# Designing a Minibinder against a NADAR Family Protein

The target is a NADAR family protein from an unclassified *Butyrivibrio*; the sequence shown may be one domain of it.

Target sequence: MAEKNSEYCQLSLWFKGDPIFINGRRYTTASQYIMSEKALLFGDVDTYKKIMNEEDPALCEKLGMQVKNFDEVIWKKCCREIIFNANVGKFLSDKNFSDALKSTGDSVIVEASPTDDIYGAGLAKDDIISQDGTLITPPQNWHVEGSDFQARNELGFVLMAVRDYFKQ

Starting binder, 64 residues: NDVDEDSFSFNGKKIYFRREVDDDGDVVYAIKITDEDDDDDGEVRYYRLDRDGRRLRQRFVIVR

A model of the two together, with the target as the first chain:
């Protein structure tokens, strides 16, 4: 890898680690699982089949954007549980992921994405945290540029919950 | 404003989520995990994004 973000890259929905097994089915990334469940939620069997044959997480996300009969309200209600299930599956299937998640201790987990204000903070890393580790942008101001929607950091929230789930 | 609360069942547990933005603009995440049929003492764990630096040892993990 060309970047020095290896400790945190394992937590990404796009990370290609060990195969993920959920309910007896194999997935290459959390993104593949999540987008396949999105397709099933809206009854789009054709897109589901394409996603299950696609190992590139970027292409899985593209296919997820093409899911027929998509309803954003329903998706927002259901996606937290789907993301949780994906990351439990990763925890049980991929030691690199489970070790990385455990190593975060009790830290607050944040997804840095300047384009994703549902799963992430809507900001790049350098706009969230300074070089010395202090928070730069107040959380109430987390948004994708040009958007009034306050970013939700759903992946970070779910990862903290998966971390807590396995501490029991 | 609206408090974001949700819960669902997973493997005999109930997972509660609450996200709240307080008056200071801090985001507070609350997570509670309990047995579904047991009123066992489920501890609520809190995670706070505190912008003013009083929590200089607050660790953040960035996912990209």
């Amino acid at each position: 890898m060309a970047e020095k973000n290896s400790e945190y890259c394992q937590l990404s929905l796009w990370f290609k680690g060990d195969p993920i097994f959920i309910n007896g089915r194999r997935y290459t990334t959390a993104s593949q699982y999540i987008m396949s469940e999105k397709a099933l939620l809206f009854g789009d069997v054709d897109t589901y089949k394409k996603i299950m044959n696609e190992e590139d997480p970027a292409l899985c996300e593209k296919l997820g954007m093409q899911v027929k009969n998509f309803d954003e309200v329903i998706w927002k209600k259901c996606c937290r549980e789907i993301i949780f299930n994906a990351n439990v599956g990763k925890f049980l299937s991929d030691k690199n992921f489970s070790d990385a998640l455990k190593s975060t201790g009790d830290s607050v987990i944040v997804e840095a994405s300047p384009t994703d204000d549902i799963y992430g903070a809507g900001l790049a890393k350098d706009d969230i945290i300074s070089q010395d580790g202090t928070l730069i942008t107040p959380p109430q101001n987390w948004h994708v540029e040009g958007s009034d929607f306050q970013a939700r950091n759903e992946l970070g929230f779910v990862l903290m919950a998966v971390r807590d789930y396995f501490k029991q | 404003n609206d408090v974001d609360e949700d819960s669902f069942s997973f493997n005999g547990k109930k997972i509660y989520f609450r996200r709240e933005v307080d008056d200071d603009g801090d985001v507070v995440y609350a997570i509670k995990i309990t047995d579904e049929d047991d009123d066992d003492d489920g501890e609520v764990r809190y995670y706070r994004l505190d912008r003013d630096g009083r929590r200089l040892r607050q660790r953040f993990v960035i996912v990209r």

The structures and binding outcomes discussed here were all computed; none was measured in a laboratory.

## 1. Arg45Met

The first variant carried the substitution Arg45Met in strand 4 of the binder. Against the reference, meaning the best design so far (here the starting binder), it was predicted to be neutral, and the reference stayed as it was. Arg45 had formed salt bridges with the target's Asp106 and Asp164, but also sat near the like-charged Lys167. Met45 kept only packing against Asp164. Losing the repulsion may have offset losing the salt bridges.

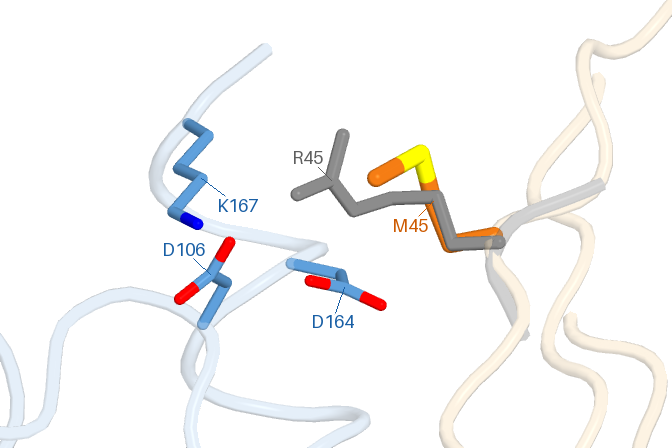
Arg45Met in close-up, with the old side chain in gray, the new one in orange and the target's Asp106, Asp164 and Lys167 in blue. Only one of the repeated predictions is pictured each time, with dashes for its possible hydrogen bonds; the text goes by what most predictions agree on, which may be fewer bonds.

## 2. Phe8His

The next substitution was Phe8His, in strand 1. The modelled interface neither improved nor deteriorated, so the reference was kept. Phe8 had lain against the target's Arg80, Glu81 and Phe84; His8 held on to Glu81 and Phe84. Nearby, the binder's Asp6 gained a salt bridge with Arg80, while its Asn11 lost a hydrogen bond to Tyr165. The smaller aromatic ring probably preserved enough of the original contact.

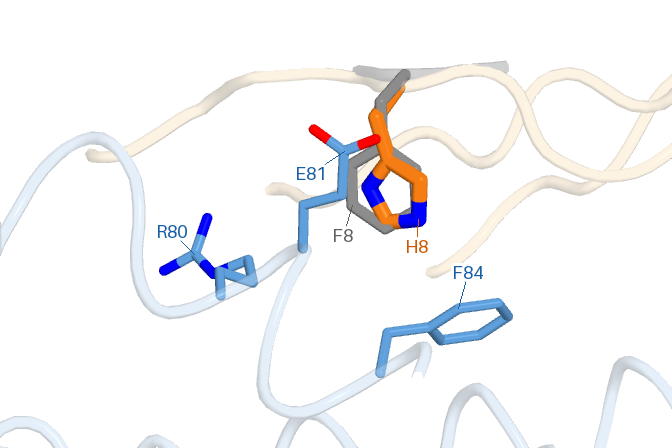
Phe8His in close-up, with the target's Arg80, Glu81 and Phe84.

## 3. Ile31Thr

Ile31Thr changed the middle of strand 3. This variant was neither more nor less likely to bind, by the model, and the reference did not change. Ile31 had packed against the target's Phe157, Met160 and Ala161. Thr31 kept only Ala161 but hydrogen-bonded to Asp164. That polar contact may have compensated for the lost hydrophobic ones.

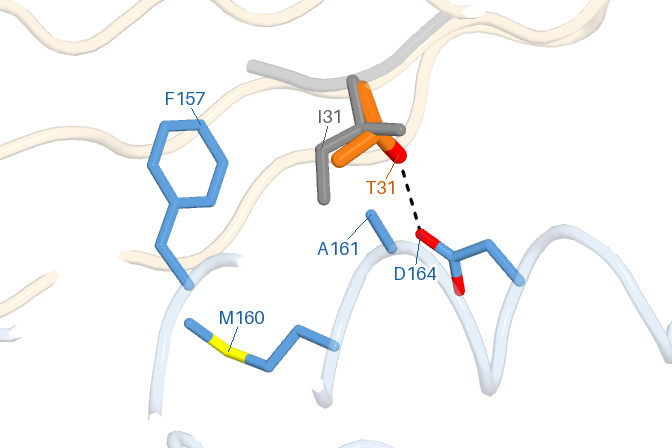
Ile31Thr in close-up, with the target's Phe157, Met160, Ala161 and Asp164.

## 4. Leu49Ala, Arg51Lys and Leu56Gln

This variant combined Leu49Ala in strand 4 with Arg51Lys and Leu56Gln in the loop that follows. Together they were computed to be neutral, and none was carried forward. Leu49 had packed against the target's Val108, Pro139 and Trp142, whereas the small Ala49 only grazed Leu135 and Pro139. Lys51 settled against Pro138, and residue 56 had no steady target contact before or after. With three changes at once, their separate effects cannot be told apart.

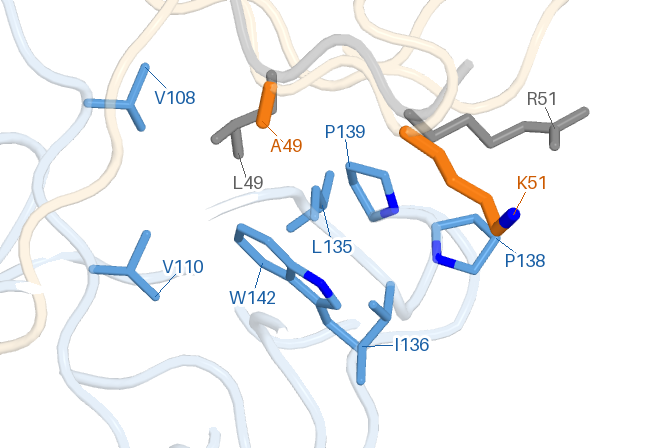
Leu49Ala and Arg51Lys in close-up, with target residues including Val108, Leu135, Pro138, Pro139 and Trp142.

## 5. Leu49Val

Here Leu49Val was tried alone. It was neither favored nor disfavored by the calculation, leaving the reference in place. Val49 still packed against the target's Val108 and Pro139, and it exchanged Trp142 for Leu135. Both side chains are hydrophobic, which probably explains why this greasy patch accepted either one.

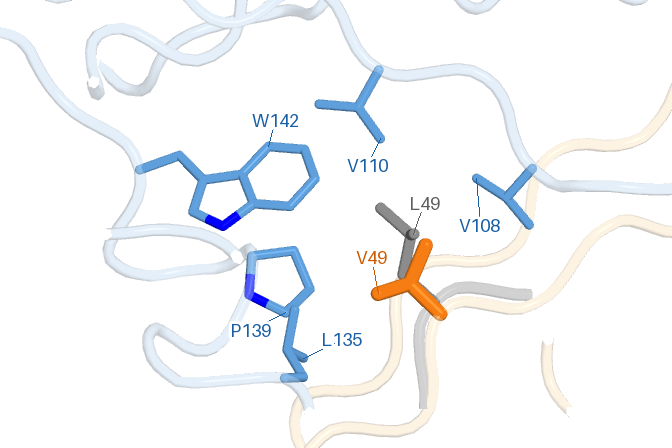
Leu49Val in close-up, with target residues including Val108, Leu135, Pro139 and Trp142.

## 6. Val63Ile

Val63Ile added a little bulk near the end of strand 5. The prediction was again neutral, and the reference stood. Val63 had only brushed the target's Tyr8 and Ser12. Ile63 packed against Leu11, Ser12, Ile109, Glu111 and Leu155, and its backbone hydrogen-bonded with the backbones of Val110 and Ala112. The contacts do not explain why so much added contact brought no predicted gain.

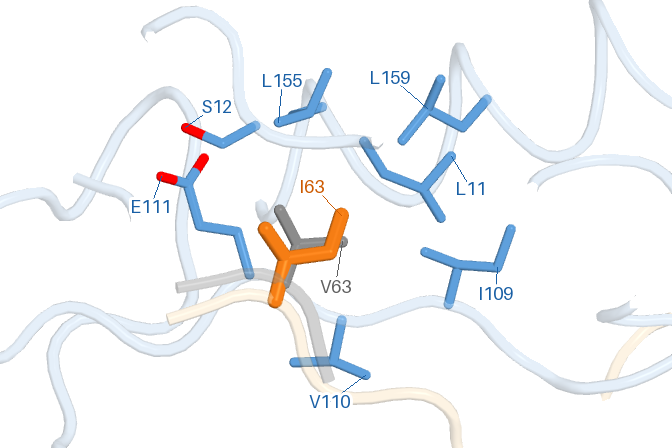
Val63Ile in close-up, with target residues including Leu11, Ser12, Val110, Glu111 and Leu155.

## 7. Leu56Gln

Leu56Gln, seen earlier in a combination, was now made alone. It was predicted to be beneficial, and the variant became the new reference. Leu56 had no steady target contact, and Gln56 merely grazed the target's Leu135. The clearer change was at the binder's Gln58, whose side chain gained a hydrogen bond to the backbone of Asp106 and packed against Val108. The benefit may therefore have been largely indirect.

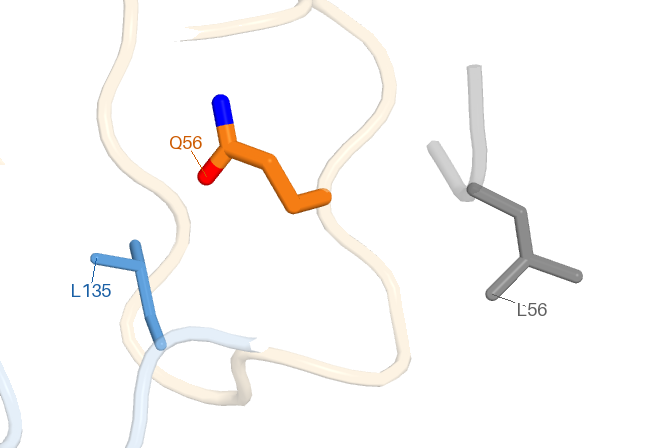
Leu56Gln in close-up, with the target's Leu135 and the old binder laid onto the new pose.

## 8. Ile15Met, Phe17Gln and Ile31Trp

Built on the Gln56 reference, this variant carried Ile15Met and Phe17Gln in strand 2 and Ile31Trp in strand 3. The modelled interface deteriorated greatly, and all three substitutions were dropped. Met15 kept the target's Phe84 but lost Tyr165. Gln17 hydrogen-bonded to Arg80 but no longer reached Ala161. Trp31 kept the contacts of Ile31 and added Asp164. Putting polar Gln in a hydrophobic position is one plausible cause, though the three changes were not separated.

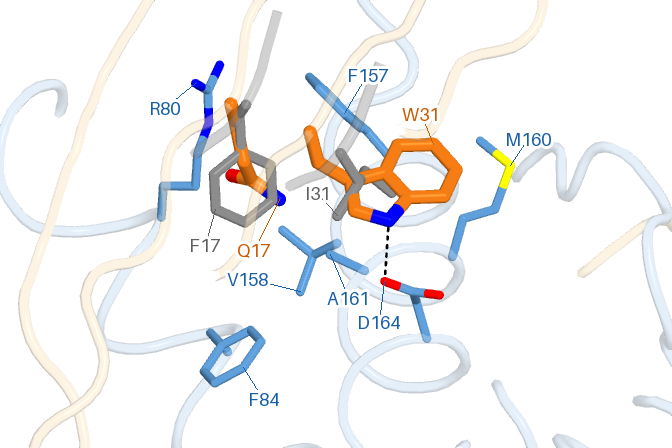
Ile31Trp and Phe17Gln in close-up, with target residues including Arg80, Phe157, Met160, Ala161 and Asp164.

## 9. Asp50Ser, Arg59Pro and Phe60Ile

Three substitutions came together: Asp50Ser and Arg59Pro in the loop, and Phe60Ile at the start of strand 5. The set was computed to be favorable, and all three were carried forward into a new reference. Residue 50 grazed the target's Leu135 and Pro139 before and after. Pro59 gained packing against Ser107 while keeping its backbone hydrogen bond with the backbone of Val108. Ile60 stayed against Ile129 and Leu135, and exchanged Val108 for Val110. Ile60 preserved the hydrophobic character of its position, but the gain belongs to the set.

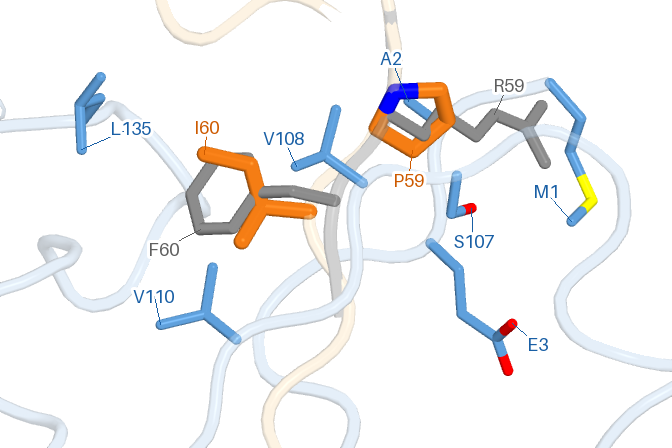
Phe60Ile and Arg59Pro in close-up, with target residues including Ser107, Val108, Val110 and Leu135.

## 10. Phe8Trp, Phe17Tyr and Gln56Lys

This variant carried Phe8Trp in strand 1, Phe17Tyr in strand 2 and Gln56Lys in the loop. By the model it was less likely to bind, so the reference was retained. Trp8 touched the same target residues as Phe8: Arg80, Glu81 and Phe84. Tyr17 kept Arg80 and Phe157 but lost Ala161, and Lys56 lost the light contacts Gln56 had made with Val108 and Leu135. These small losses do not clearly account for the result.

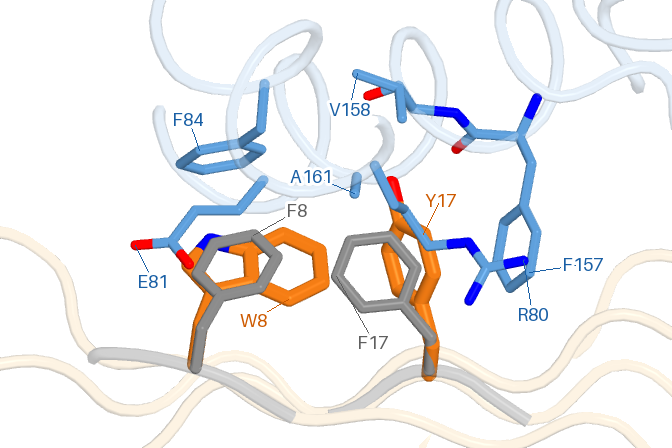
Phe17Tyr and Phe8Trp in close-up, with target residues including Arg80, Glu81, Phe84, Phe157 and Ala161.

## 11. Phe8Tyr, Ile15Phe and Arg18Leu

Phe8Tyr in strand 1 was combined with Ile15Phe and Arg18Leu in strand 2. The calculation found no meaningful difference, and the reference remained. Tyr8 kept the target's Glu81 and Phe84 but not Arg80. Phe15 still packed against Phe84 and Tyr165, and residue 18 grazed Phe157 in both forms. Positions 8 and 15 both stayed largely hydrophobic, which may be why little changed.

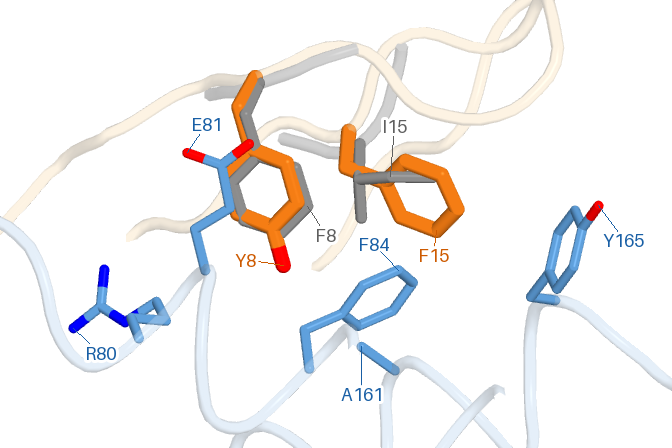
Phe8Tyr and Ile15Phe in close-up, with target residues including Arg80, Glu81, Phe84 and Tyr165.

## 12. Ile15Ser, Ile31Arg and Val63Ile

This variant joined Ile15Ser, Ile31Arg and Val63Ile, in strands 2, 3 and 5. The combination was predicted to be deleterious and was not kept. Ser15 only grazed the target's Phe84 and lost Tyr165. Arg31 gained a salt bridge with Asp164 but gave up Phe157 and Met160. Ile63 remained well packed, now reaching Ile109 and Leu155. Replacing two hydrophobic side chains with polar ones probably hurt, though the variant cannot show which mattered more.

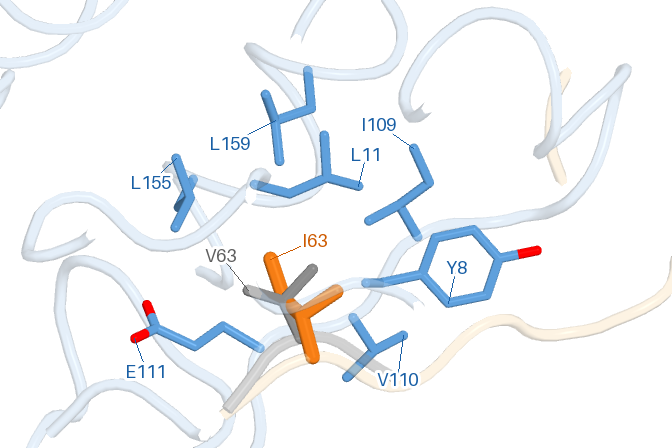
Val63Ile in close-up, with target residues including Leu11, Ile109, Val110, Glu111 and Leu155.

## 13. Phe10Leu

Phe10Leu replaced an aromatic side chain in strand 1. It was predicted to be neutral, and the reference was unchanged. Phe10 had packed against the target's Phe84, Asn85, Val88 and Tyr165; Leu10 kept Phe84 and Val88. Holding those hydrophobic contacts may have been enough.

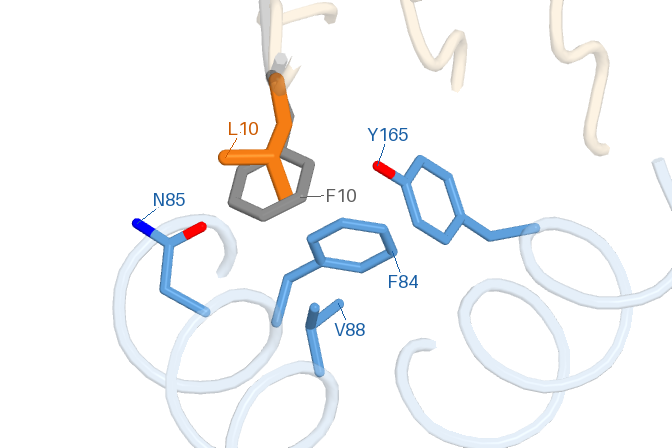
Phe10Leu in close-up, with the target's Phe84, Asn85, Val88 and Tyr165.

## 14. Tyr47Phe, Arg48Val and Ile62Trp

Tyr47Phe and Arg48Val in strand 4 were paired with Ile62Trp in strand 5. Overall, the modelled interface was neither better nor worse, and none of the three was adopted. Phe47, lacking a hydroxyl, lost the hydrogen bond to the target's Asp164. Residue 48 grazed Val108 in both forms. Trp62 gained packing and a hydrogen bond with Asn5, as well as contact with Ala112. These gains and losses may have balanced.

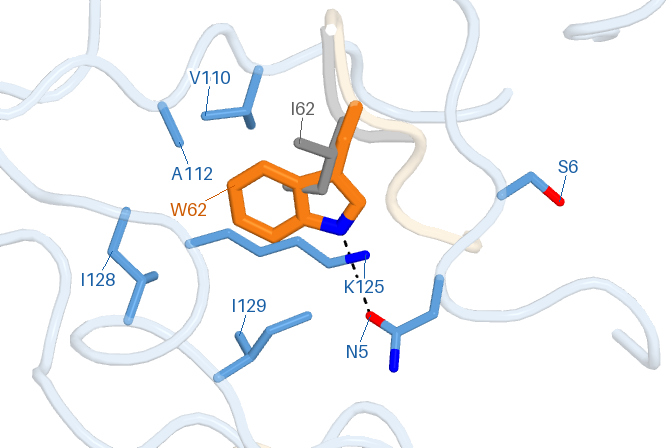
Ile62Trp in close-up, with target residues including Asn5, Val110, Ala112, Lys125 and Ile129.

## 15. Lys13Phe

Lys13Phe exchanged a charged side chain for an aromatic one in strand 2. The calculation neither favored nor disfavored it, and the reference was kept. Both residues packed against the target's Tyr165, while the binder's Ile15 lost its own contact there. An aromatic neighbor can accommodate either kind of side chain, which fits the result.

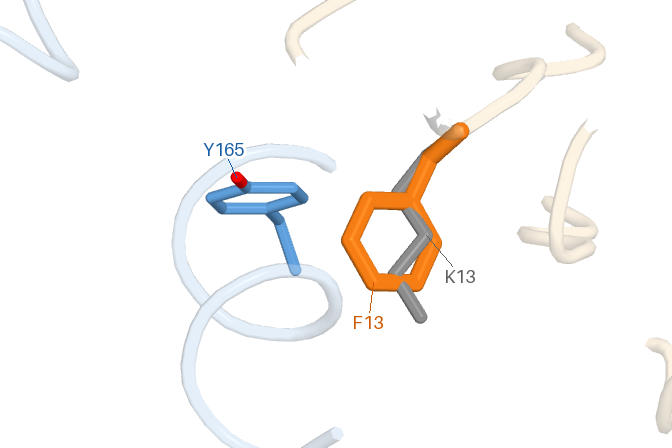
Lys13Phe in close-up, with the target's Tyr165.

## 16. Arg45Lys

Arg45Lys returned to strand 4 and kept the positive charge. It was computed to be neutral and was not carried forward. In this reference Arg45 packed against the target's Asp164 with Lys167 close by. Lys45 lost the packing and stayed near Lys167, so the contact with Asp164 was probably not critical.

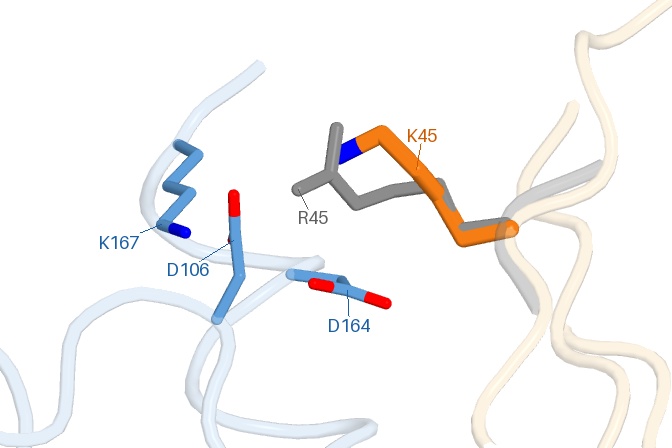
Arg45Lys in close-up, with the target's Asp106, Asp164 and Lys167.

## The best design

The best design was the reference set in the ninth trial: the starting binder with Asp50Ser, Leu56Gln, Arg59Pro and Phe60Ile. It was predicted to bind better than the start, with a confidently modelled interface.

Best design: NDVDEDSFSFNGKKIYFRREVDDDGDVVYAIKITDEDDDDDGEVRYYRLSRDGRRQRQPIVIVR

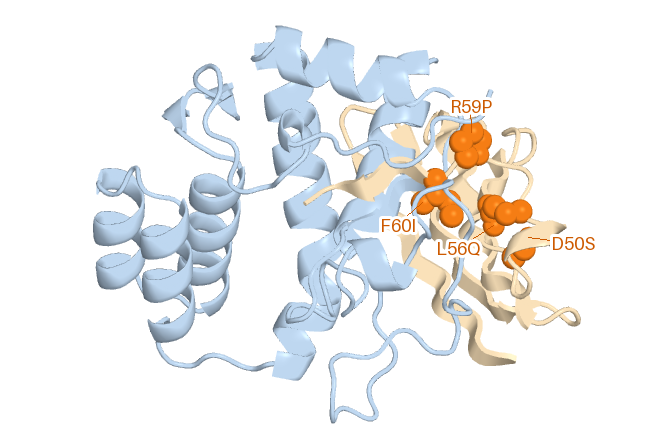
The whole final complex, with the target in pale blue, the binder in pale orange and the side chains that differ from the start as orange spheres.

## What this target wants from a binder

The predictions favor a hydrophobic face on the binder's strands. Positions 8 and 10 meet the target's Phe84 and seem to want aromatic or hydrophobic side chains, though His8 was also tolerated. Positions 15, 17 and 31 face Phe84, Tyr165, Phe157 and Ala161. Ile15, Phe17 and Ile31 are the safest choices there: Thr31 alone was neutral, but Ser15, Gln17 and Arg31 appeared only in losing combinations, so the warning against polar residues is tentative. Position 49 accepts Leu or Val beside Val108 and Pro139.

Charge at position 45 seems to matter little, since Arg, Lys and Met were predicted to perform alike. In the loop, the predictions favor Gln56, while Ser50, Pro59 and Ile60 are supported only as a set. In strand 5, Ile62 and Val63 pack well, and extra bulk there brought no predicted gain. Asp4 and Tyr29 also make polar contacts with the target, but were never varied, so their importance remains open.